Scientist: The target is a bacterial CDP-paratose 2-epimerase, possibly just one domain: MKPHILETTTIIKRPLSEVFDFFSKAENLNLLTPPELEFTITTHLPINMKPGTLIDYRIKLNGIPFNWKTEICVWNPPHQFVDQQLKGPYVRWHHTHSFKEVNGITEMTDRVEFLSPGWILEPLINALFVGKKVKQIFEYREEQLKKIFA

The starting design is a 78-residue minibinder: SLEELGEELKDEFEEMEEKGQEFAGDIKDYVKEAIENGDFVLAIYLAFAYIYSSDLSEEDEEELKELARKIAEEILAQ

Here is the predicted structure of the unmutated complex.
Amino acid sequence: MKPHILETTTIIKRPLSEVFDFFSKAENLNLLTPPELEFTITTHLPINMKPGTLIDYRIKLNGIPFNWKTEICVWNPPHQFVDQQLKGPYVRWHHTHSFKEVNGITEMTDRVEFLSPGWILEPLINALFVGKKVKQIFEYREEQLKKIFA
Amino acid sequence: SLEELGEELKDEFEEMEEKGQEFAGDIKDYVKEAIENGDFVLAIYLAFAYIYSSDLSEEDEEELKELARKIAEEILAQ
Repeated sequence: MKPHILETTTIIKRPLSEVFDFFSKAENLNLLTPPELEFTITTHLPINMKPGTLIDYRIKLNGIPFNWKTEICVWNPPHQFVDQQLKGPYVRWHHTHSFKEVNGITEMTDRVEFLSPGWILEPLINALFVGKKVKQIFEYREEQLKKIFA
Repeated sequence: SLEELGEELKDEFEEMEEKGQEFAGDIKDYVKEAIENGDFVLAIYLAFAYIYSSDLSEEDEEELKELARKIAEEILAQ
């Protein structure tokens, strides 16, 4: 089954180092997540970000709480980091965060490869319950980044 | 039938909870509600999401997967 891909680019009128520093602090992820998801990092903060770092969360999807464990599998400051699900409510979740500076402005790209549970019904489940929610999460994230770095 | 398979799925979740399985503790209730409402696609989504987010024994995991697969096949046969 081929995963679905969501890719968004956010323009942030701040220097690359400032933007990457914000993302390097796991506690800042709560600021970017829609409140109804009740996103909570359960790993003790602060977290030392490096390849192999594990982060545990609790998140509500459609009112249902799930535990979610991810691993930082790439940490390449100030240009990129990647996290992937080890255990949680998806079959696949692989999220690449890329940063570059263009004319003094940071261009941040989120690329998420994801696959819903559902076996042979996955495309229908994605269309009905998962894909729109993932899109809405990253739309909210873009809005919050613009406010934080306004 | 989807109704018979749905009842089996509800029974499996109840048995697992009785044995002290502790995950998204409300997932059983959401799966039961989906089945009772005839929302079998939602029920399958929740069952598989539970499987991937839980620490089930191999036996319990395979039982849930097999039942969820039967329901999925029956949905497509409609």

What does the site look like?

Colleague: Largely hydrophobic. The binder's third helix lies across target Ile64, Phe66, Pro117 and a helical patch from Leu124 to Val130. Its fourth helix meets the target loop carrying Trp119, Ile120 and Leu121. All structures and binding effects here are computed, not measured.

Scientist: After the first round, A24L+D55P, how well does it bind?

Colleague: About as well as before, by prediction. Binder position 24 finds no stable partner either way, while proline gives up Asp55's salt bridge to target Lys87. That bridge seems dispensable.

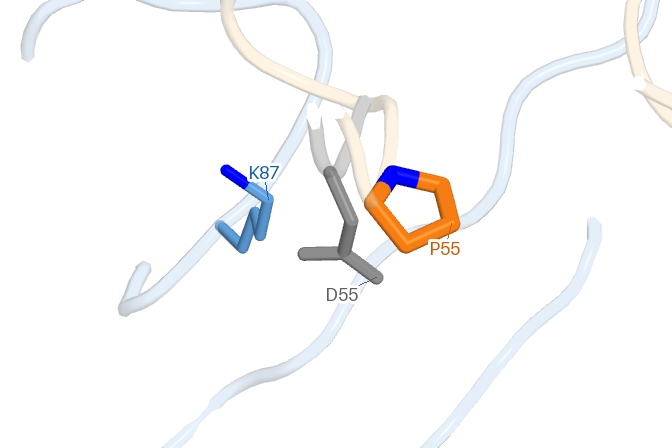
D55P beside target Lys87, with the old side chain gray, the new one orange and target residues blue. Each close-up shows one of several predicted models, with close polar atoms joined by dashes; the description keeps to bonds found in a majority of the models.

Scientist: Would A72K be a step backward?

Colleague: Yes, predicted binding worsens sharply. In helix 4, Ala72 nestles against target Trp119 and Leu121. Lysine trades Trp119 for Ile120, and binder Arg69 and Glu73 also lose the tryptophan. A long, charged side chain probably fits poorly here.

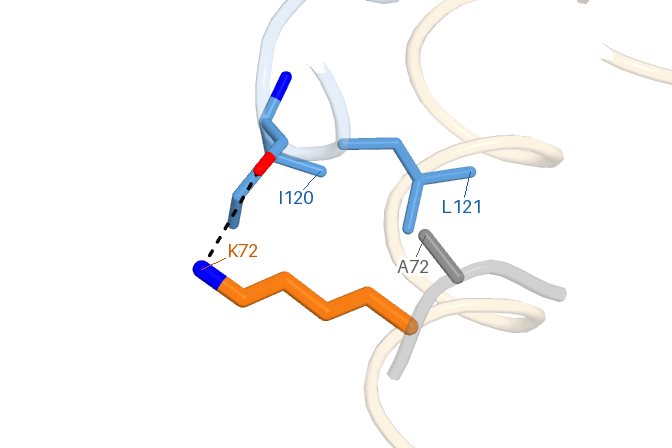
A72K with target Ile120 and Leu121, the old binder overlaid on the new pose.

Scientist: R69L: good idea or bad?

Colleague: Bad; computed affinity drops steeply. This helix 4 position switches from target Trp119 to Ile120, and binder Ser54 loses its backbone hydrogen bond to target Lys87. Leucine may lack the reach to lie along the tryptophan ring.

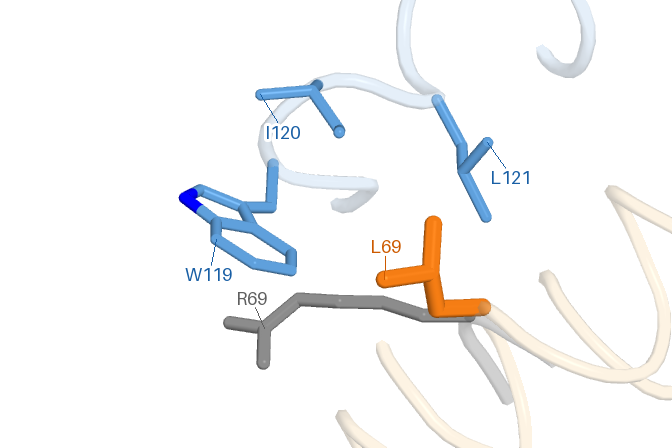
R69L with target Trp119, Ile120 and Leu121, the old binder overlaid on the new pose.

Scientist: Up, down or flat: how does I44W affect binding?

Colleague: Far down, in the prediction. Ile44, in helix 3, only grazes target Gly118, Leu121 and Ile125. With tryptophan, no reliable bound arrangement emerges, so crowding is just a plausible guess.

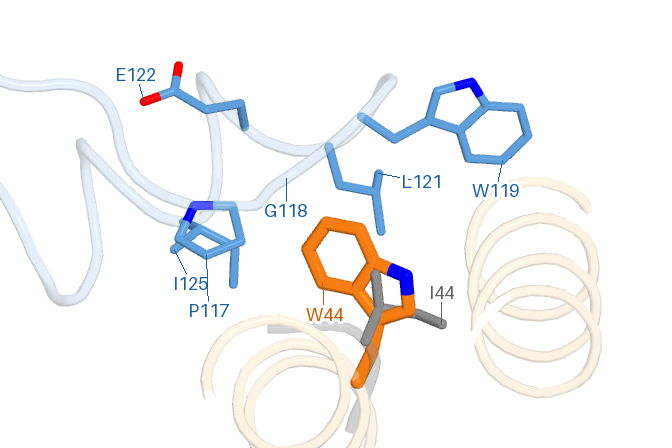
I44W amid target residues including Gly118, Leu121 and Ile125.

Scientist: How would you rate A49S?

Colleague: Most likely neutral, as modelled. Both small side chains rest on target Phe66 from helix 3, and the hydroxyl apparently adds nothing. The starting design remains the current lead.

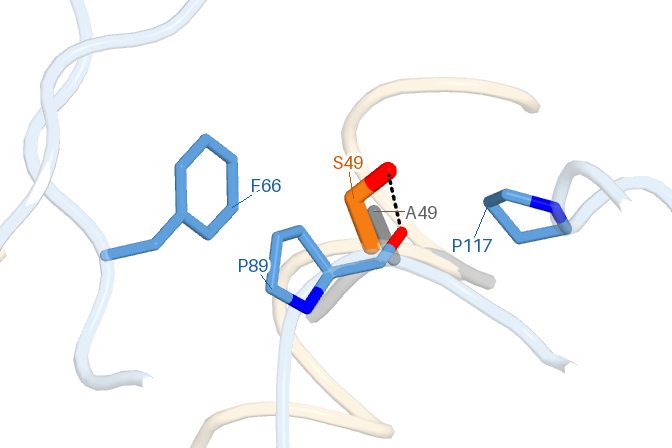
A49S near target Phe66, Pro89 and Pro117.

Scientist: Is A72F a gain or a loss?

Colleague: A predicted loss, though milder than with lysine. Phenylalanine keeps target Trp119 and Leu121 and adds Ile120. New hydrogen bonds appear elsewhere, but binder Glu73 loses target Trp119, and binder Tyr45 loses target Phe129. Even hydrophobic bulk seems to disturb the seating.

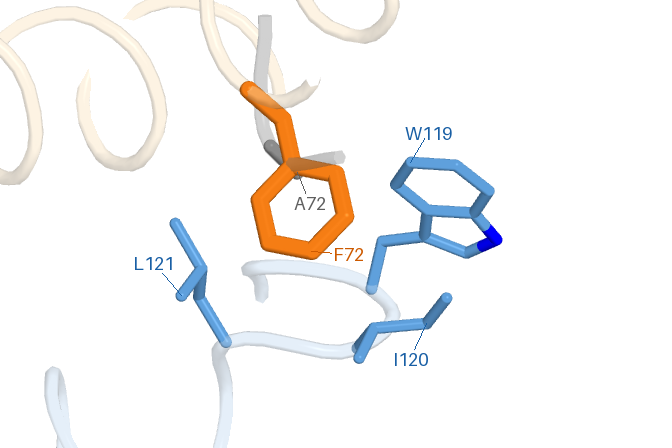
A72F with target Trp119, Ile120 and Leu121.

Scientist: How well does it bind after V41I?

Colleague: Probably better, the prediction says, so this becomes the current lead. In helix 3, isoleucine keeps valine's contact with target Leu124 and also reaches Leu128, plausibly burying more hydrophobic surface. Binder Phe23 meets target Arg58 too.

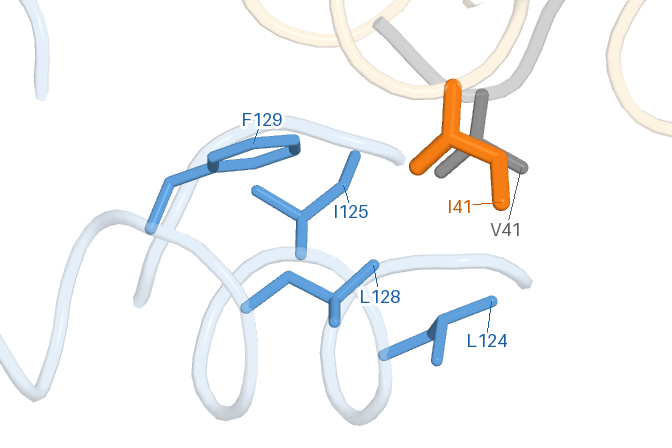
V41I with target Leu124, Ile125, Leu128 and Phe129.

Scientist: Would adding Y45R set that lead back?

Colleague: Yes, modelled binding worsens greatly. Tyr45, in helix 3, spans target Pro117, Ile125, Phe129 and Val130. Arginine retains only Ile125 and Phe129, and its charge probably suits these nonpolar surroundings badly.

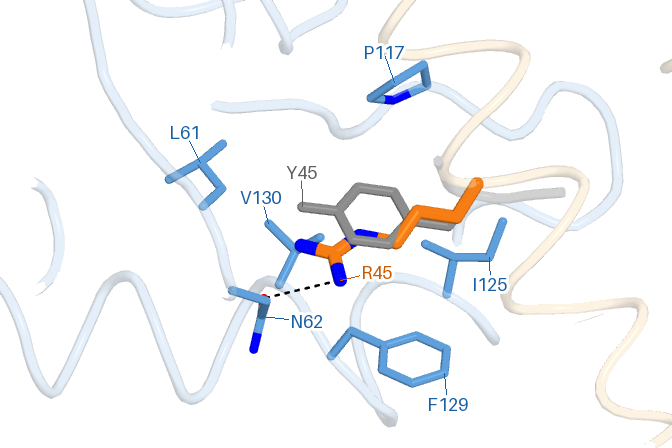
Y45R among target residues including Pro117, Ile125, Phe129 and Val130.

Scientist: Is L46I a good idea or a bad one?

Colleague: Good; predicted affinity rises, and it joins V41I in the current lead. Either helix 3 residue touches target Ile64. Elsewhere, binder Ala24 gains a backbone hydrogen bond to target Arg58 and contact with Phe66, while binder Phe23 leaves Arg58. Binder Tyr30 replaces Asp26 against target Pro65. The different branching may settle these neighbours better.

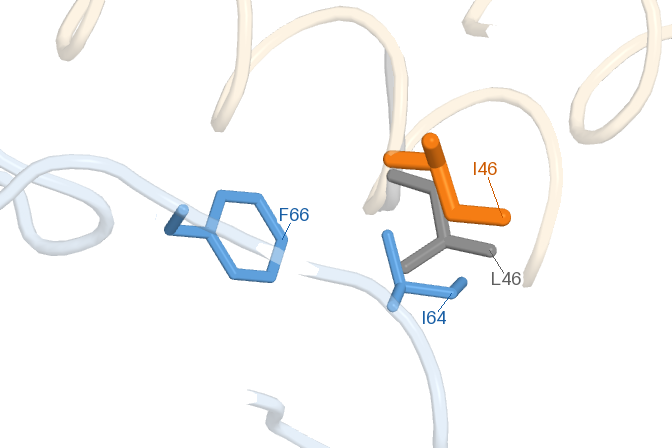
L46I beside target Ile64 and Phe66.

Scientist: Up, down or flat for I41M+F48H?

Colleague: Steeply down, as computed. In helix 3, methionine keeps target Leu124 but swaps Leu128 for Ile125. Histidine keeps phenylalanine's contacts with target Pro117 and Trp119, and hydrogen-bonds to Gly118's backbone instead of packing there. Binder Ala24's new contacts vanish. A flexible chain or a more polar ring could be responsible; this round cannot separate them.

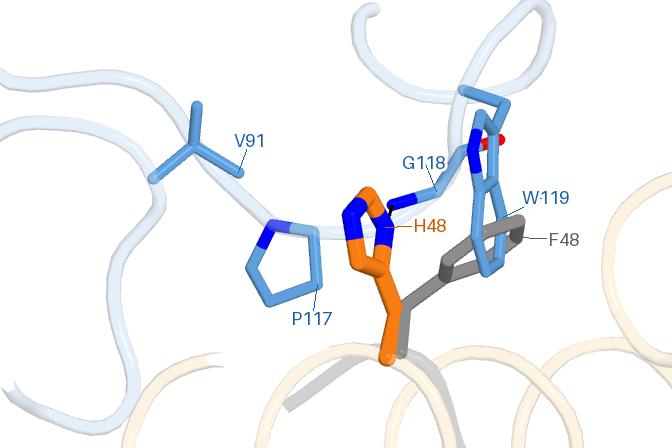
F48H with target Val91, Pro117, Gly118 and Trp119.

Scientist: Rate Y45D for me.

Colleague: Very harmful, by prediction. No trustworthy complex emerges. Aspartate is short and charged, so it presumably cannot cover the hydrophobic target patch beneath the tyrosine ring.

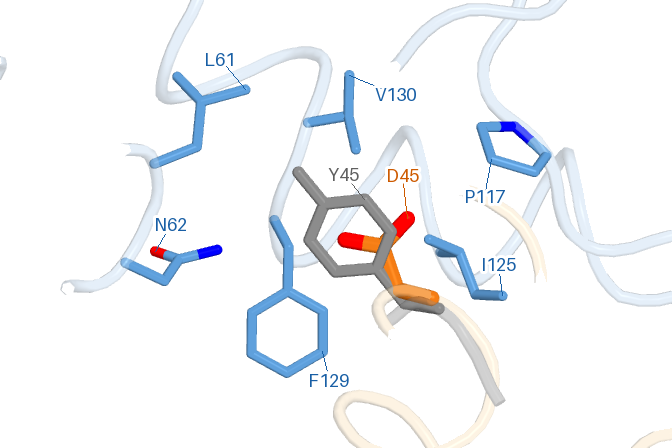
Y45D among target residues including Pro117, Ile125, Phe129 and Val130.

Scientist: In your view, is L42F+Y52A a gain or a loss?

Colleague: Seemingly a gain in computed binding, and both helix 3 changes enter the current lead. Phenylalanine keeps leucine's contact with target Phe129 and extends to Asn62 and Ile64. Alanine gives up tyrosine's contacts with target Val91 and Pro117, merely brushing Lys87, Gly88 and Tyr90. The new ring may bridge the patches, but neither change can take the credit alone.

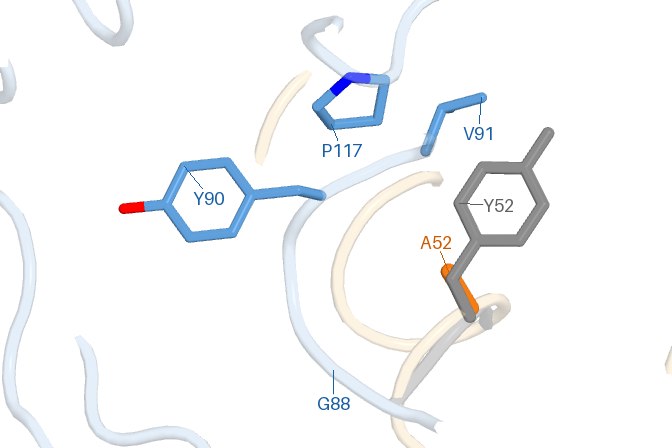
Y52A near target Gly88, Tyr90, Val91 and Pro117.

Scientist: After S53H, how well does it bind?

Colleague: Much less well, the prediction suggests. Ser53, ending helix 3, sits against target Gly88. Histidine meets Lys87 instead, the binder shifts, and its Ala24 and Ile46 lose their contacts. There is probably too little room for a ring.

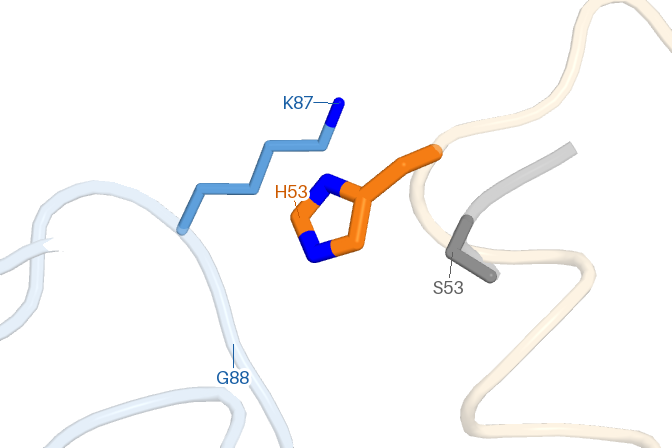
S53H with target Lys87 and Gly88, the old binder overlaid on the new pose.

Scientist: Is L76Y a step backward?

Colleague: Yes, a large predicted one. Leu76, in helix 4, lies against target Ile120 and Leu121. Tyrosine makes no lasting contact, and binder Ala72 loses target Trp119. This spot seems better matched by an aliphatic side chain.

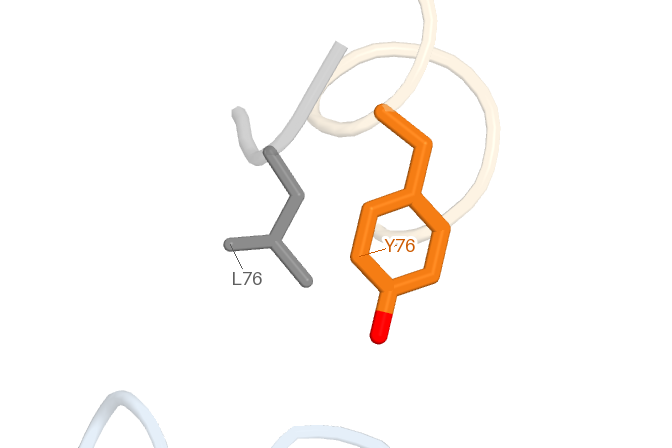
L76Y, the old binder overlaid on the new pose, with no target residue near enough to draw.

Scientist: E73D: good or bad for binding?

Colleague: Neither, really; modelled binding holds steady. Both acidic residues touch target Trp119 from helix 4, so the shortening appears unimportant. The current lead keeps glutamate.

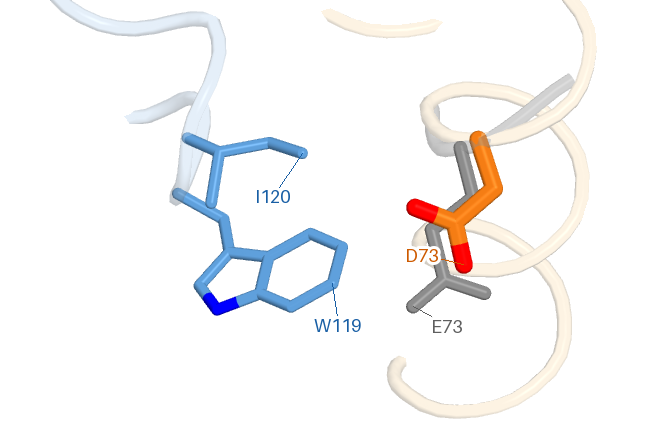
E73D beside target Trp119 and Ile120.

Scientist: And R69K+I75Y: up, down or flat?

Colleague: Flat, as predicted, so neither is kept. In helix 4, lysine preserves arginine's contact with target Trp119, as leucine does not. Tyrosine loosens isoleucine's hold on target Leu121, which binder Ile44 now meets, and binder Ile41 loses target Leu128. Opposing effects could be cancelling.

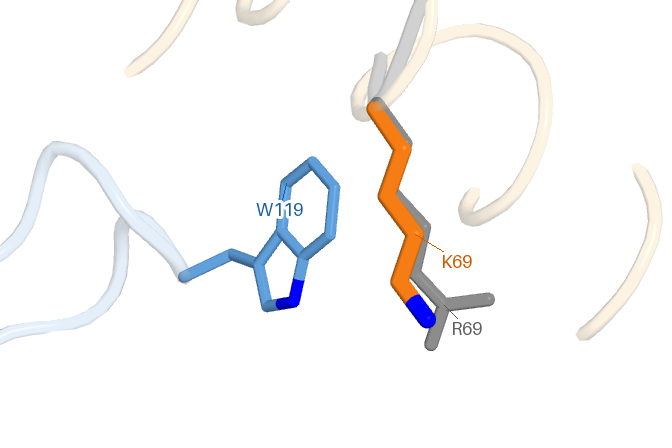
R69K beside target Trp119.

Scientist: Which design comes out best?

Colleague: The one carrying V41I+L42F+L46I+Y52A, predicted to bind far better than the start, with a confidently modelled interface: SLEELGEELKDEFEEMEEKGQEFAGDIKDYVKEAIENGDFIFAIYIAFAYIASSDLSEEDEEELKELARKIAEEILAQ

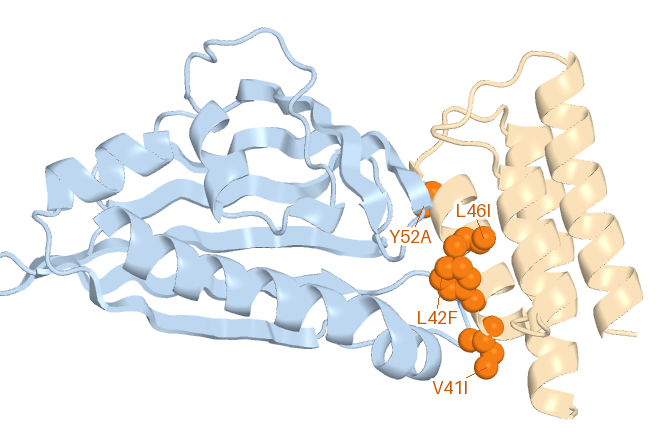
The final complex, target pale blue and binder pale orange, with changed side chains as orange spheres.

Scientist: So what does this target want from a binder?

Colleague: The predictions favor a hydrophobic face on helix 3: Ile41 against target Leu124 and Leu128, Ile46 against target Ile64, and Phe42, introduced alongside Ala52, spanning target Ile64 and Phe129. They favor keeping the binder's aromatic Tyr45 and probably Phe48 around target Pro117. Along the target's Trp119 loop, they favor a long, positively charged residue at binder position 69, a small one at 72 and leucine at 76.

They disfavor charge at binder position 45, bulk at 44, 53 or 72, leucine at 69 and tyrosine at 76. The salt bridge to target Lys87 looks optional, while close hydrophobic fit appears to matter most.